The target is a DUF7320 domain-containing protein from Muldoonvirus.

Target sequence: MITDKSFTIEEFAQKSNQLIQEVVKRMNERNERVTIQVERTGFAQYDIIAQEQGFTYGVTISRQKDGRVTTNRFYGA

Starting antibody Fv, with heavy (HC) and light (LC) chains each numbered sequentially: VH: QVQLQESGPGLVAPSQSLSITCTVSGFSLTKYAINWVRQPPGKGLEWLGMILVSGNASYNSALKSRLSISKDNSKSQVFLKMNSLHTDDTARYYCARAMYRKKEYWGQGTTLTVSS VL: DIVLTQSPASLSASVGETVTITCRASGNINKNLAWYQQKQGKSPQLLVYYTNRLIDGVPSRFSGSGSGTQYSLKINSLQPEDFGSYYCQHREEYTFTFGGGTKLEIK

Predicted complex (target, then binder):
């Protein structure tokens, strides 16, 4: 999920659980029977990982240099 | 223990067809996708295709016209078929279980030689 | 279709050295790149996915980086067990493509 909001590092740290849960909700909407794992992969970066049709995919939540929070999908992980 | 084992004819003449079987144990084909990969002697890896839990498959576009992947969930077997063989199809053929929880499993591979 | 070009094709290095292997994609692959290691006579083993996510059990001396069309695998302080072949791989929804490989040999 891409947001229009810009976060300071401190704001991102405080709100990161909410952002993760929003992504988890969207993954469940895409994939009704998904096993979801959350992994911190950087200072302001998280991976939320699911399996679909026996094939693993994920979403990365990242705070960018300009403070925007982005989500990006990746496949086959 | 998760295991995958490939088996095939070993030697096949050009223009004929190949069938290689991947027999799996320690997991169910109803839960994991399976990849096929080959490696010619002394050369690199080439992805051939993947079969999903549903039984639908995707293929390397360069080989798609000659490839077919299917499975039998009850026998724990995945089948790779390739038509119109060339000597360039000589390779070691692997099956691999798609990654889950950062674990990916490969068979040992089986060698196919295409020669007159 | 995406084509991956690895360089160098062959590399000689000594134990303790740091090496970098590169992988260039013919188009933007949005960090959907994995790295495999294959030791002689063995099946390939996945080391890295999504550019820089290490598989459990892979030593921290391995690191991946890159974006867009340019990616690399760095191996710090080479150990004897690190010699072998390395392949990058593009991962797309249900479709994979390997690079041509890099053979890492002991000097």
């Amino acid at each position: 999920m891409i947001t229009d909001k810009s976060f300071t590092i401190e704001e991102f740290a405080q709100k990161s659980n909410q952002l993760i849960q929003e992504v988890v909700k969207r993954m469940n909407e895409r994939n009704e029977r998904v096993t979801i794992q959350v992994e911190r992969t950087g200072f302001a970066q998280y991976d939320i990982i699911a399996q679909e049709q026996g094939f693993t995919y994920g979403v990365t939540i990242s705070r960018q240099k300009d403070g925007r929070v982005t989500t990006n999908r990746f496949y086959g992980a | 223990q998760v295991q995958l084992q490939e088996s095939g004819p070993g030697l096949v003449a050009p223009s004929q067809s190949l069938s290689i079987t991947c027999t799996v144990s320690g997991f169910s084909l109803t839960k994991y996708a399976i990849n096929w990969v080959r490696q010619p002697p002394g050369k690199g890896l080439e992805w051939l295709g993947m079969i999903l839990v549903s039984g639908n498959a995707s293929y390397n576009s360069a080989l798609k016209s000659r490839l077919s992947i299917s499975k039998d969930n009850s026998k724990s077997q995945v089948f790779l078929k390739m038509n119109s063989l060339h000597t360039d199809d000589t390779a070691r053929y692997y099956c691999a279980r798609a990654m889950y929880r950062k674990k990916e499993y490969w068979g040992q591979g089986t060698t196919l030689t295409v020669s007159s | 279709d995406i084509v991956l070009t690895q360089s160098p094709a062959s590399l000689s290095a000594s134990v303790g050295e740091t090496v970098t292997i590169t992988c260039r994609a013919s188009g933007n692959i949005n960090k959907n790149l994995a790295w495999y290691q294959q030791k002689q006579g063995k099946s390939p083993q996945l080391l890295v996915y999504y550019t820089n996510r290490l598989i459990d059990g892979v030593p921290s001396r391995f690191s991946g980086s890159g974006s867009g069309t340019q990616y690399s695998l760095k191996i710090n302080s080479l150990q004897p067990e690190d010699f072998g072949s390395y392949y990058c791989q593009h991962r797309e929804e249900y479709t994979f493509t390997f690079g041509g490989g890099t053979k890492l040999e002991i000097k």

Every structure and binding effect described here is a computational prediction, not a measurement.

Q: What does HC K102→N do in CDR-H3?

A: It is expected to reduce affinity sharply. The lysine forms a salt bridge with target E39, which the shorter, neutral asparagine cannot make. The mutant cannot be placed reliably on the target, so blaming the lost charge pair is an inference. The starting design remains the template.

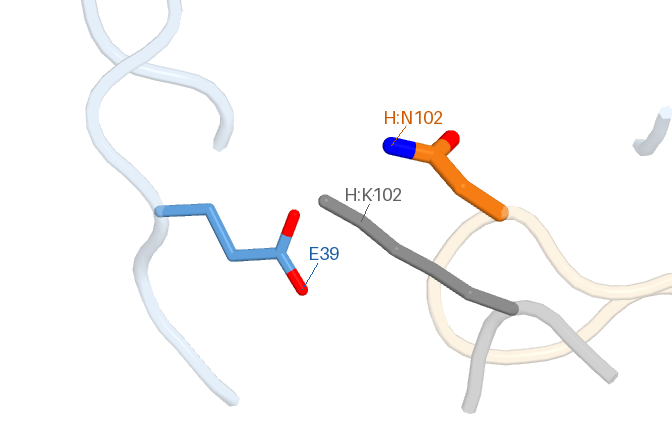
HC K102→N beside target E39, with the old side chain in gray, the new one in orange and the target in blue. Only one of the repeated predictions is pictured each time, with dashes for its possible hydrogen bonds; some don't hold up in repeat predictions, and the text doesn't count them.

Q: How does LC E93→G, in CDR-L3, fare?

A: This substitution is expected to enhance affinity, and the mutant becomes the template. Glutamate rests against target Y75, whereas glycine only grazes target F55 and Y75. HC M99 gains contact with target T56, and LC F96 replaces LC Y49 against target A77. Removing the side chain may let neighbouring loops settle better.

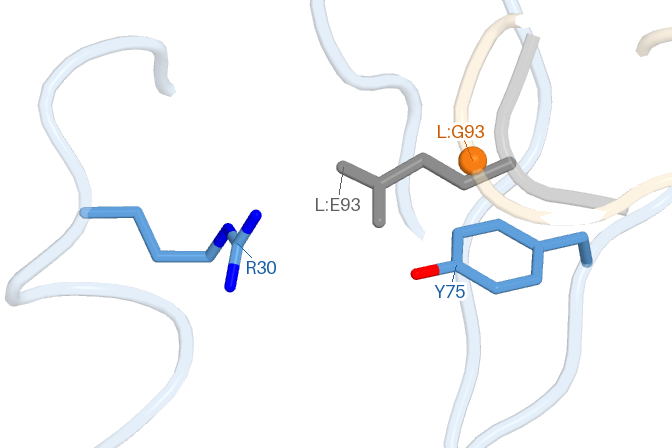
LC E93→G with target R30 and Y75.

Q: What about HC Y32→Q in CDR-H1?

A: It is expected to help and is carried forward. Tyrosine's packing against target Q51 gives way to a faint touch on target G54. HC A33 loses its backbone hydrogen bond to that glycine, but it and HC N35 now meet target F55, while LC N32 packs against target Y75. The benefit may come from these surrounding shifts.

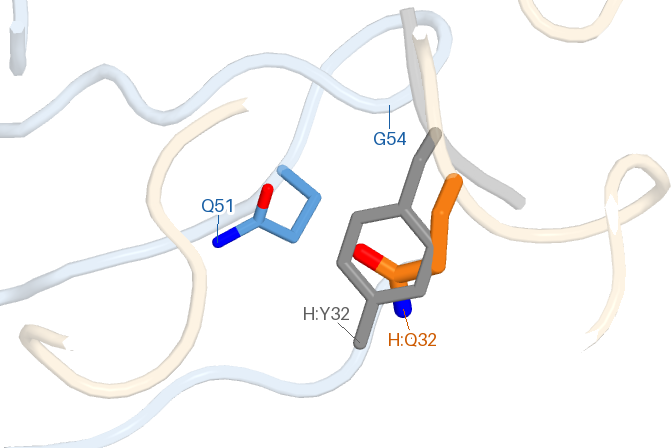
HC Y32→Q near target Q51 and G54.

Q: What happens next door with HC A33→G?

A: Glycine is expected to enhance affinity and joins the template. Alanine's packing against target G54 and F55 goes, as do the contacts of HC N35 and LC R91 with that phenylalanine. In exchange, the backbone hydrogen bond to target G54 returns, plausibly because the two backbones approach more easily without the methyl group.

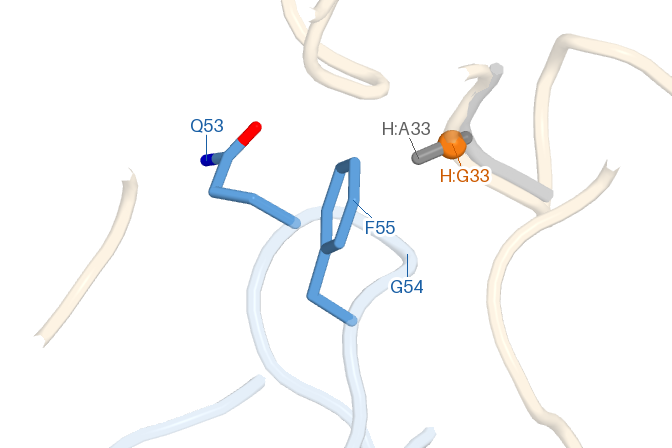
HC A33→G facing target Q53, G54 and F55.

Q: What is the effect of HC R101→I + LC Y49→R?

A: The pair is expected to hurt and is dropped. In CDR-H3, isoleucine leans on target Q37 as arginine does. In the LC framework, a barely engaged tyrosine becomes an arginine forming salt bridges with target E39 and D47. However, packing is lost elsewhere, including HC M99 on target T56 and LC F96 on target F55. New salt bridges do not guarantee a gain, though neither substitution can be blamed individually.

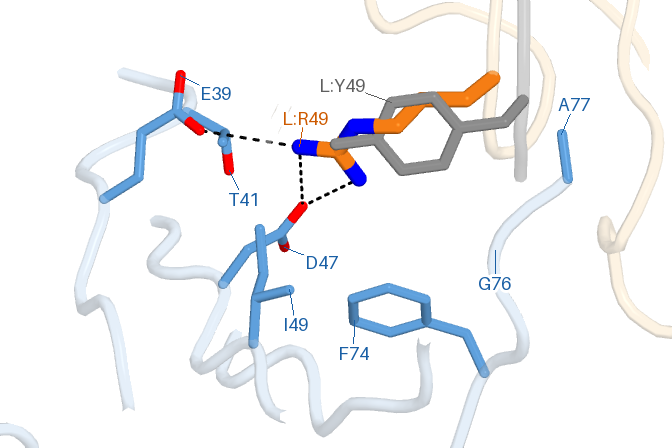
LC Y49→R among target residues including E39, D47 and F74.

Q: How does HC G33→T compare with the template?

A: It is expected to hurt badly, so glycine stays. Threonine hydrogen-bonds to the backbone of target Q53 and contacts target F55, but HC L52, V53 and S54 each lose an interaction with target Q53. The branched side chain seems to disturb the grip of CDR-H2 on this target loop.

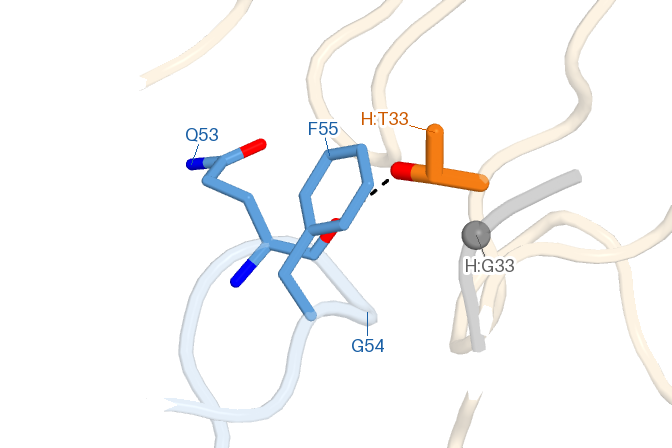
HC G33→T alongside target Q53, G54 and F55.

Q: What does HC V53→L do in CDR-H2?

A: It is expected to leave affinity about the same, and the template keeps valine. Both residues pack against target Q53 and bond to it backbone to backbone. The leucine mutant adds another hydrogen bond from its backbone to that glutamine and reaches target G54, with no evident benefit.

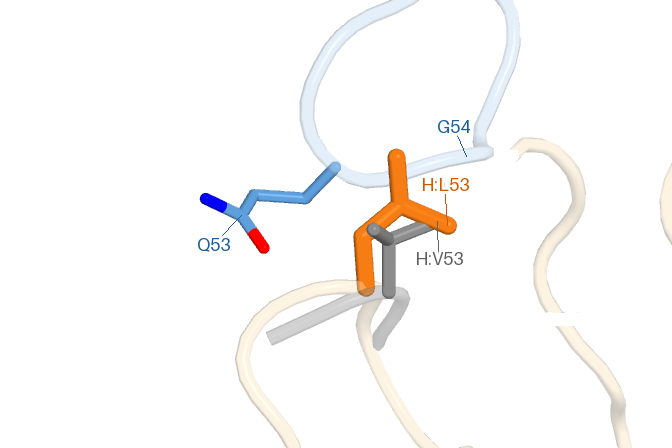
HC V53→L next to target Q53 and G54.

Q: What comes of HC I34→T + HC S54→N?

A: Together they are expected to enhance affinity, and both enter the template. HC position 34, in CDR-H1, only brushes target F55 either way. In CDR-H2, asparagine keeps the backbone's hydrogen bond to target Q53 and trades serine's side-chain bond for packing. These contacts do not clearly explain the gain, and neither substitution is tested alone.

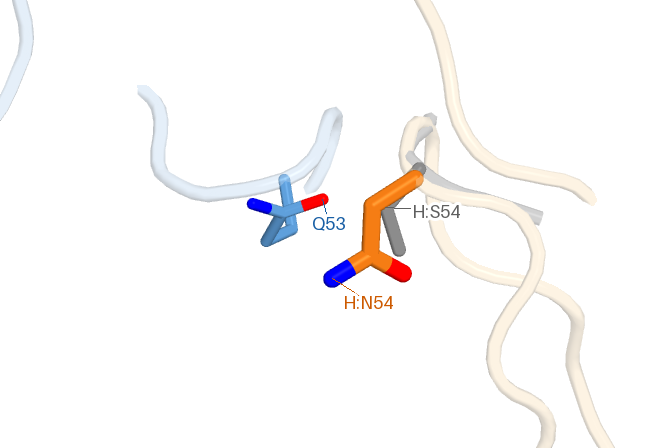
HC S54→N at target Q53.

Q: How does LC N32→W, in CDR-L1, turn out?

A: Tryptophan is expected to reduce affinity and is not kept. Asparagine lies against target Y75 and hydrogen-bonds to its backbone. Tryptophan covers both target F74 and Y75 but bonds to the backbone of target R73 instead. The compact residue's hydrogen bond may be worth more than the added aromatic contact.

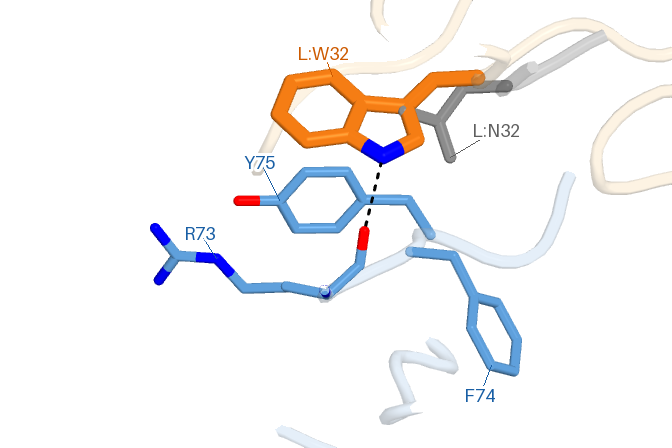
LC N32→W with target R73, F74 and Y75.

Q: And HC G33→D?

A: This mutant is expected to reduce affinity greatly and is set aside. No dependable model of the complex emerges, so its contacts are unknown. Aspartate presumably brings unwanted bulk and charge to the spot where glycine bonds to the backbone of target G54. Alanine and threonine also trail glycine, suggesting that space is tight.

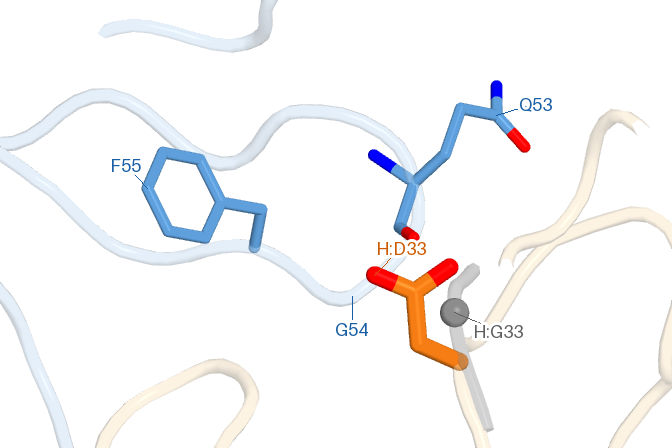
HC G33→D near target Q53, G54 and F55.

Q: What follows from LC Y94→T in CDR-L3?

A: The change is expected to hurt, leaving the template as it is. Tyrosine hydrogen-bonds to both the backbone and side chain of target E52 and lies against target Q53 and F55. Threonine holds no lasting contact with the target. It also has a hydroxyl, but probably lacks the reach.

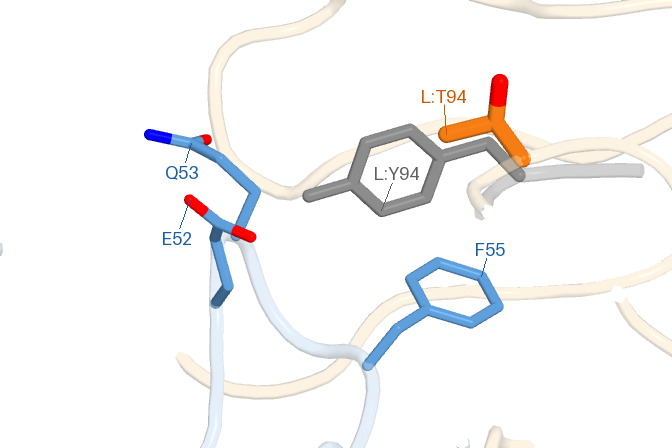
LC Y94→T opposite target E52, Q53 and F55.

Q: What does HC L52→F + LC Y50→L do?

A: The combination is expected to reduce affinity and is discarded. In CDR-H2, phenylalanine touches target Q53 and F55, as leucine does. In CDR-L2, leucine retains tyrosine's contact with target F74 but not with target T60. LC Y94 also loses its packing and its bond to the backbone of target E52. This mutant alone cannot apportion the cost.

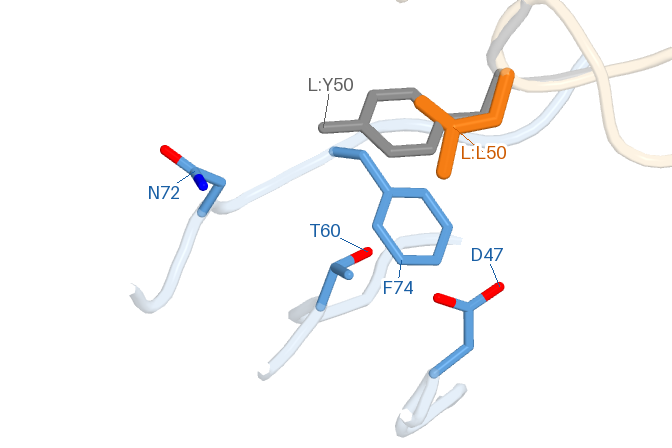
LC Y50→L with target D47, T60, N72 and F74.

Q: What about HC L52→F by itself?

A: It too is expected to hurt, so leucine stays. The ring still meets target Q53 and F55, yet LC Y94 again loses its bond to the backbone of target E52 and its packing on target Q53. The larger side chain may unsettle a loop that both antibody chains hold. The separate effect of LC Y50→L remains unknown.

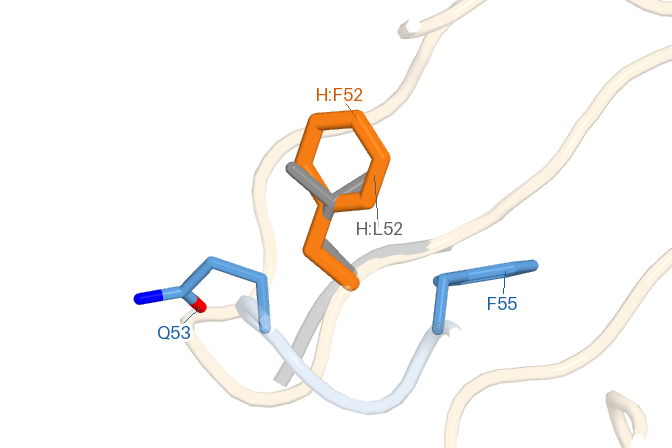
HC L52→F beside target Q53 and F55.

Q: How does CDR-H3 respond to HC M99→S?

A: Serine is expected to reduce affinity steeply and is not adopted. Methionine packs against target T56 and hydrogen-bonds to it through its own backbone, while serine merely skims target T56, G76 and A77. The long side chain may help hold the backbone in place. A new salt bridge between HC R101 and target E39 does not compensate.

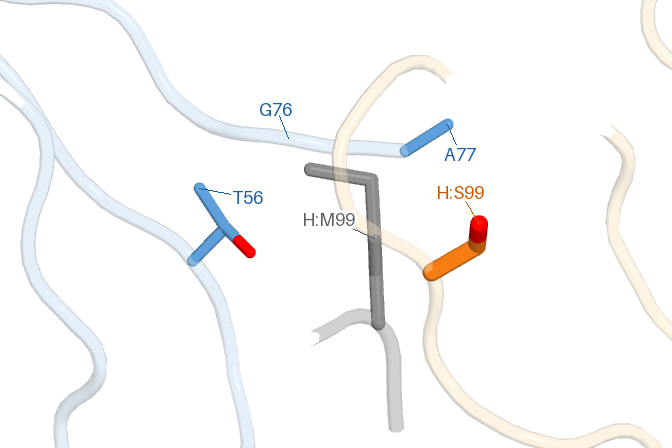
HC M99→S near target T56, G76 and A77.

Q: What is the result of the neighbouring HC A98→V?

A: It is expected to hurt severely, and the template retains alanine. Alanine's methyl group sits against target F55, whereas the valine mutant has no trustworthy placement. Crowding by the branched side chain is a reasonable guess.

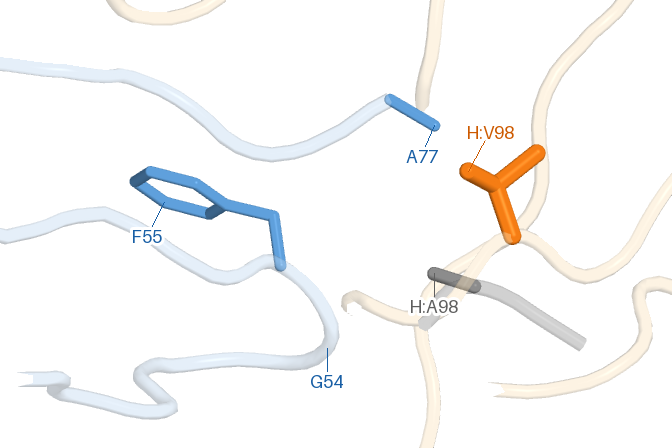
HC A98→V with target G54, F55 and A77.

Q: What happens with HC K31→F + HC R101→P?

A: This pair is expected to reduce affinity by a wide margin and is left out. HC position 31, in CDR-H1, hardly reaches the target with either residue, and proline preserves the CDR-H3 contact with target Q37. HC Y100 gains contacts with target T35, but HC M99 loses its packing on target T56, as does LC Y94 on target Q53. Proline may reshape the loop, although its effect is not isolated.

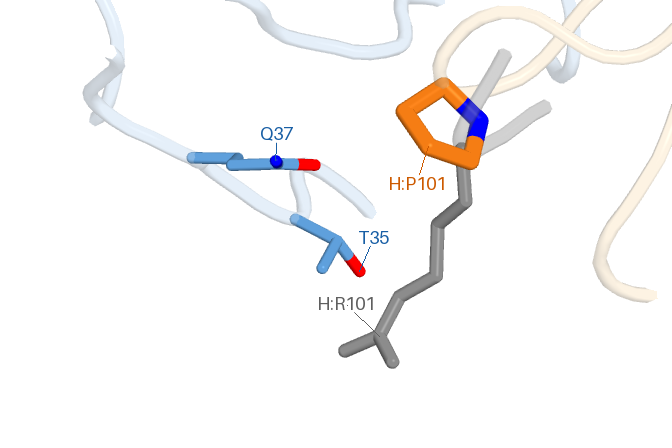
HC R101→P beside target T35 and Q37.

Q: Which design comes out best?

A: The template carrying HC Y32→Q + HC A33→G + HC I34→T + HC S54→N + LC E93→G. Together, these substitutions are expected to enhance affinity greatly over the start, and the interface is predicted with confidence.

Final sequence: VH: QVQLQESGPGLVAPSQSLSITCTVSGFSLTKQGTNWVRQPPGKGLEWLGMILVNGNASYNSALKSRLSISKDNSKSQVFLKMNSLHTDDTARYYCARAMYRKKEYWGQGTTLTVSS VL: DIVLTQSPASLSASVGETVTITCRASGNINKNLAWYQQKQGKSPQLLVYYTNRLIDGVPSRFSGSGSGTQYSLKINSLQPEDFGSYYCQHREGYTFTFGGGTKLEIK

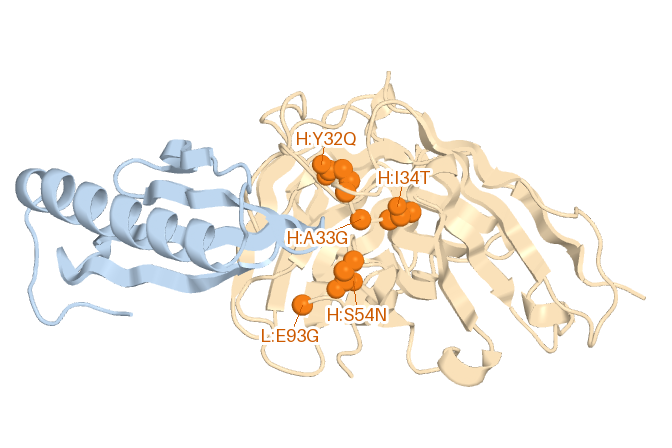
The whole final complex, with the target in pale blue, the binder in pale orange and side chains that differ from the start as orange spheres.

Q: What does this target want from a binder?

A: The predictions favor a close fit around target E52 to T56. That means glycine at HC 33 for backbone pairing, a small alanine at HC 98 against target F55, and leucine at HC 52. Reach appears to matter at HC M99 and at LC Y94, which supplies both a ring and a hydroxyl.

Elsewhere, they favor a positive HC K102 opposite target E39, a compact, polar LC N32 at target Y75, glutamine at HC 32 and glycine at LC 93. HC T34 and N54 are supported only as a pair. LC R53 pairs with target D47, and LC R91 and F96 contact target F55, but these positions are untested.

The predictions argue against adding bulk at HC 33, 52 or 98, shortening HC 99, HC 102 or LC 94, and gaining new contacts at the expense of those around target Q53 and F55.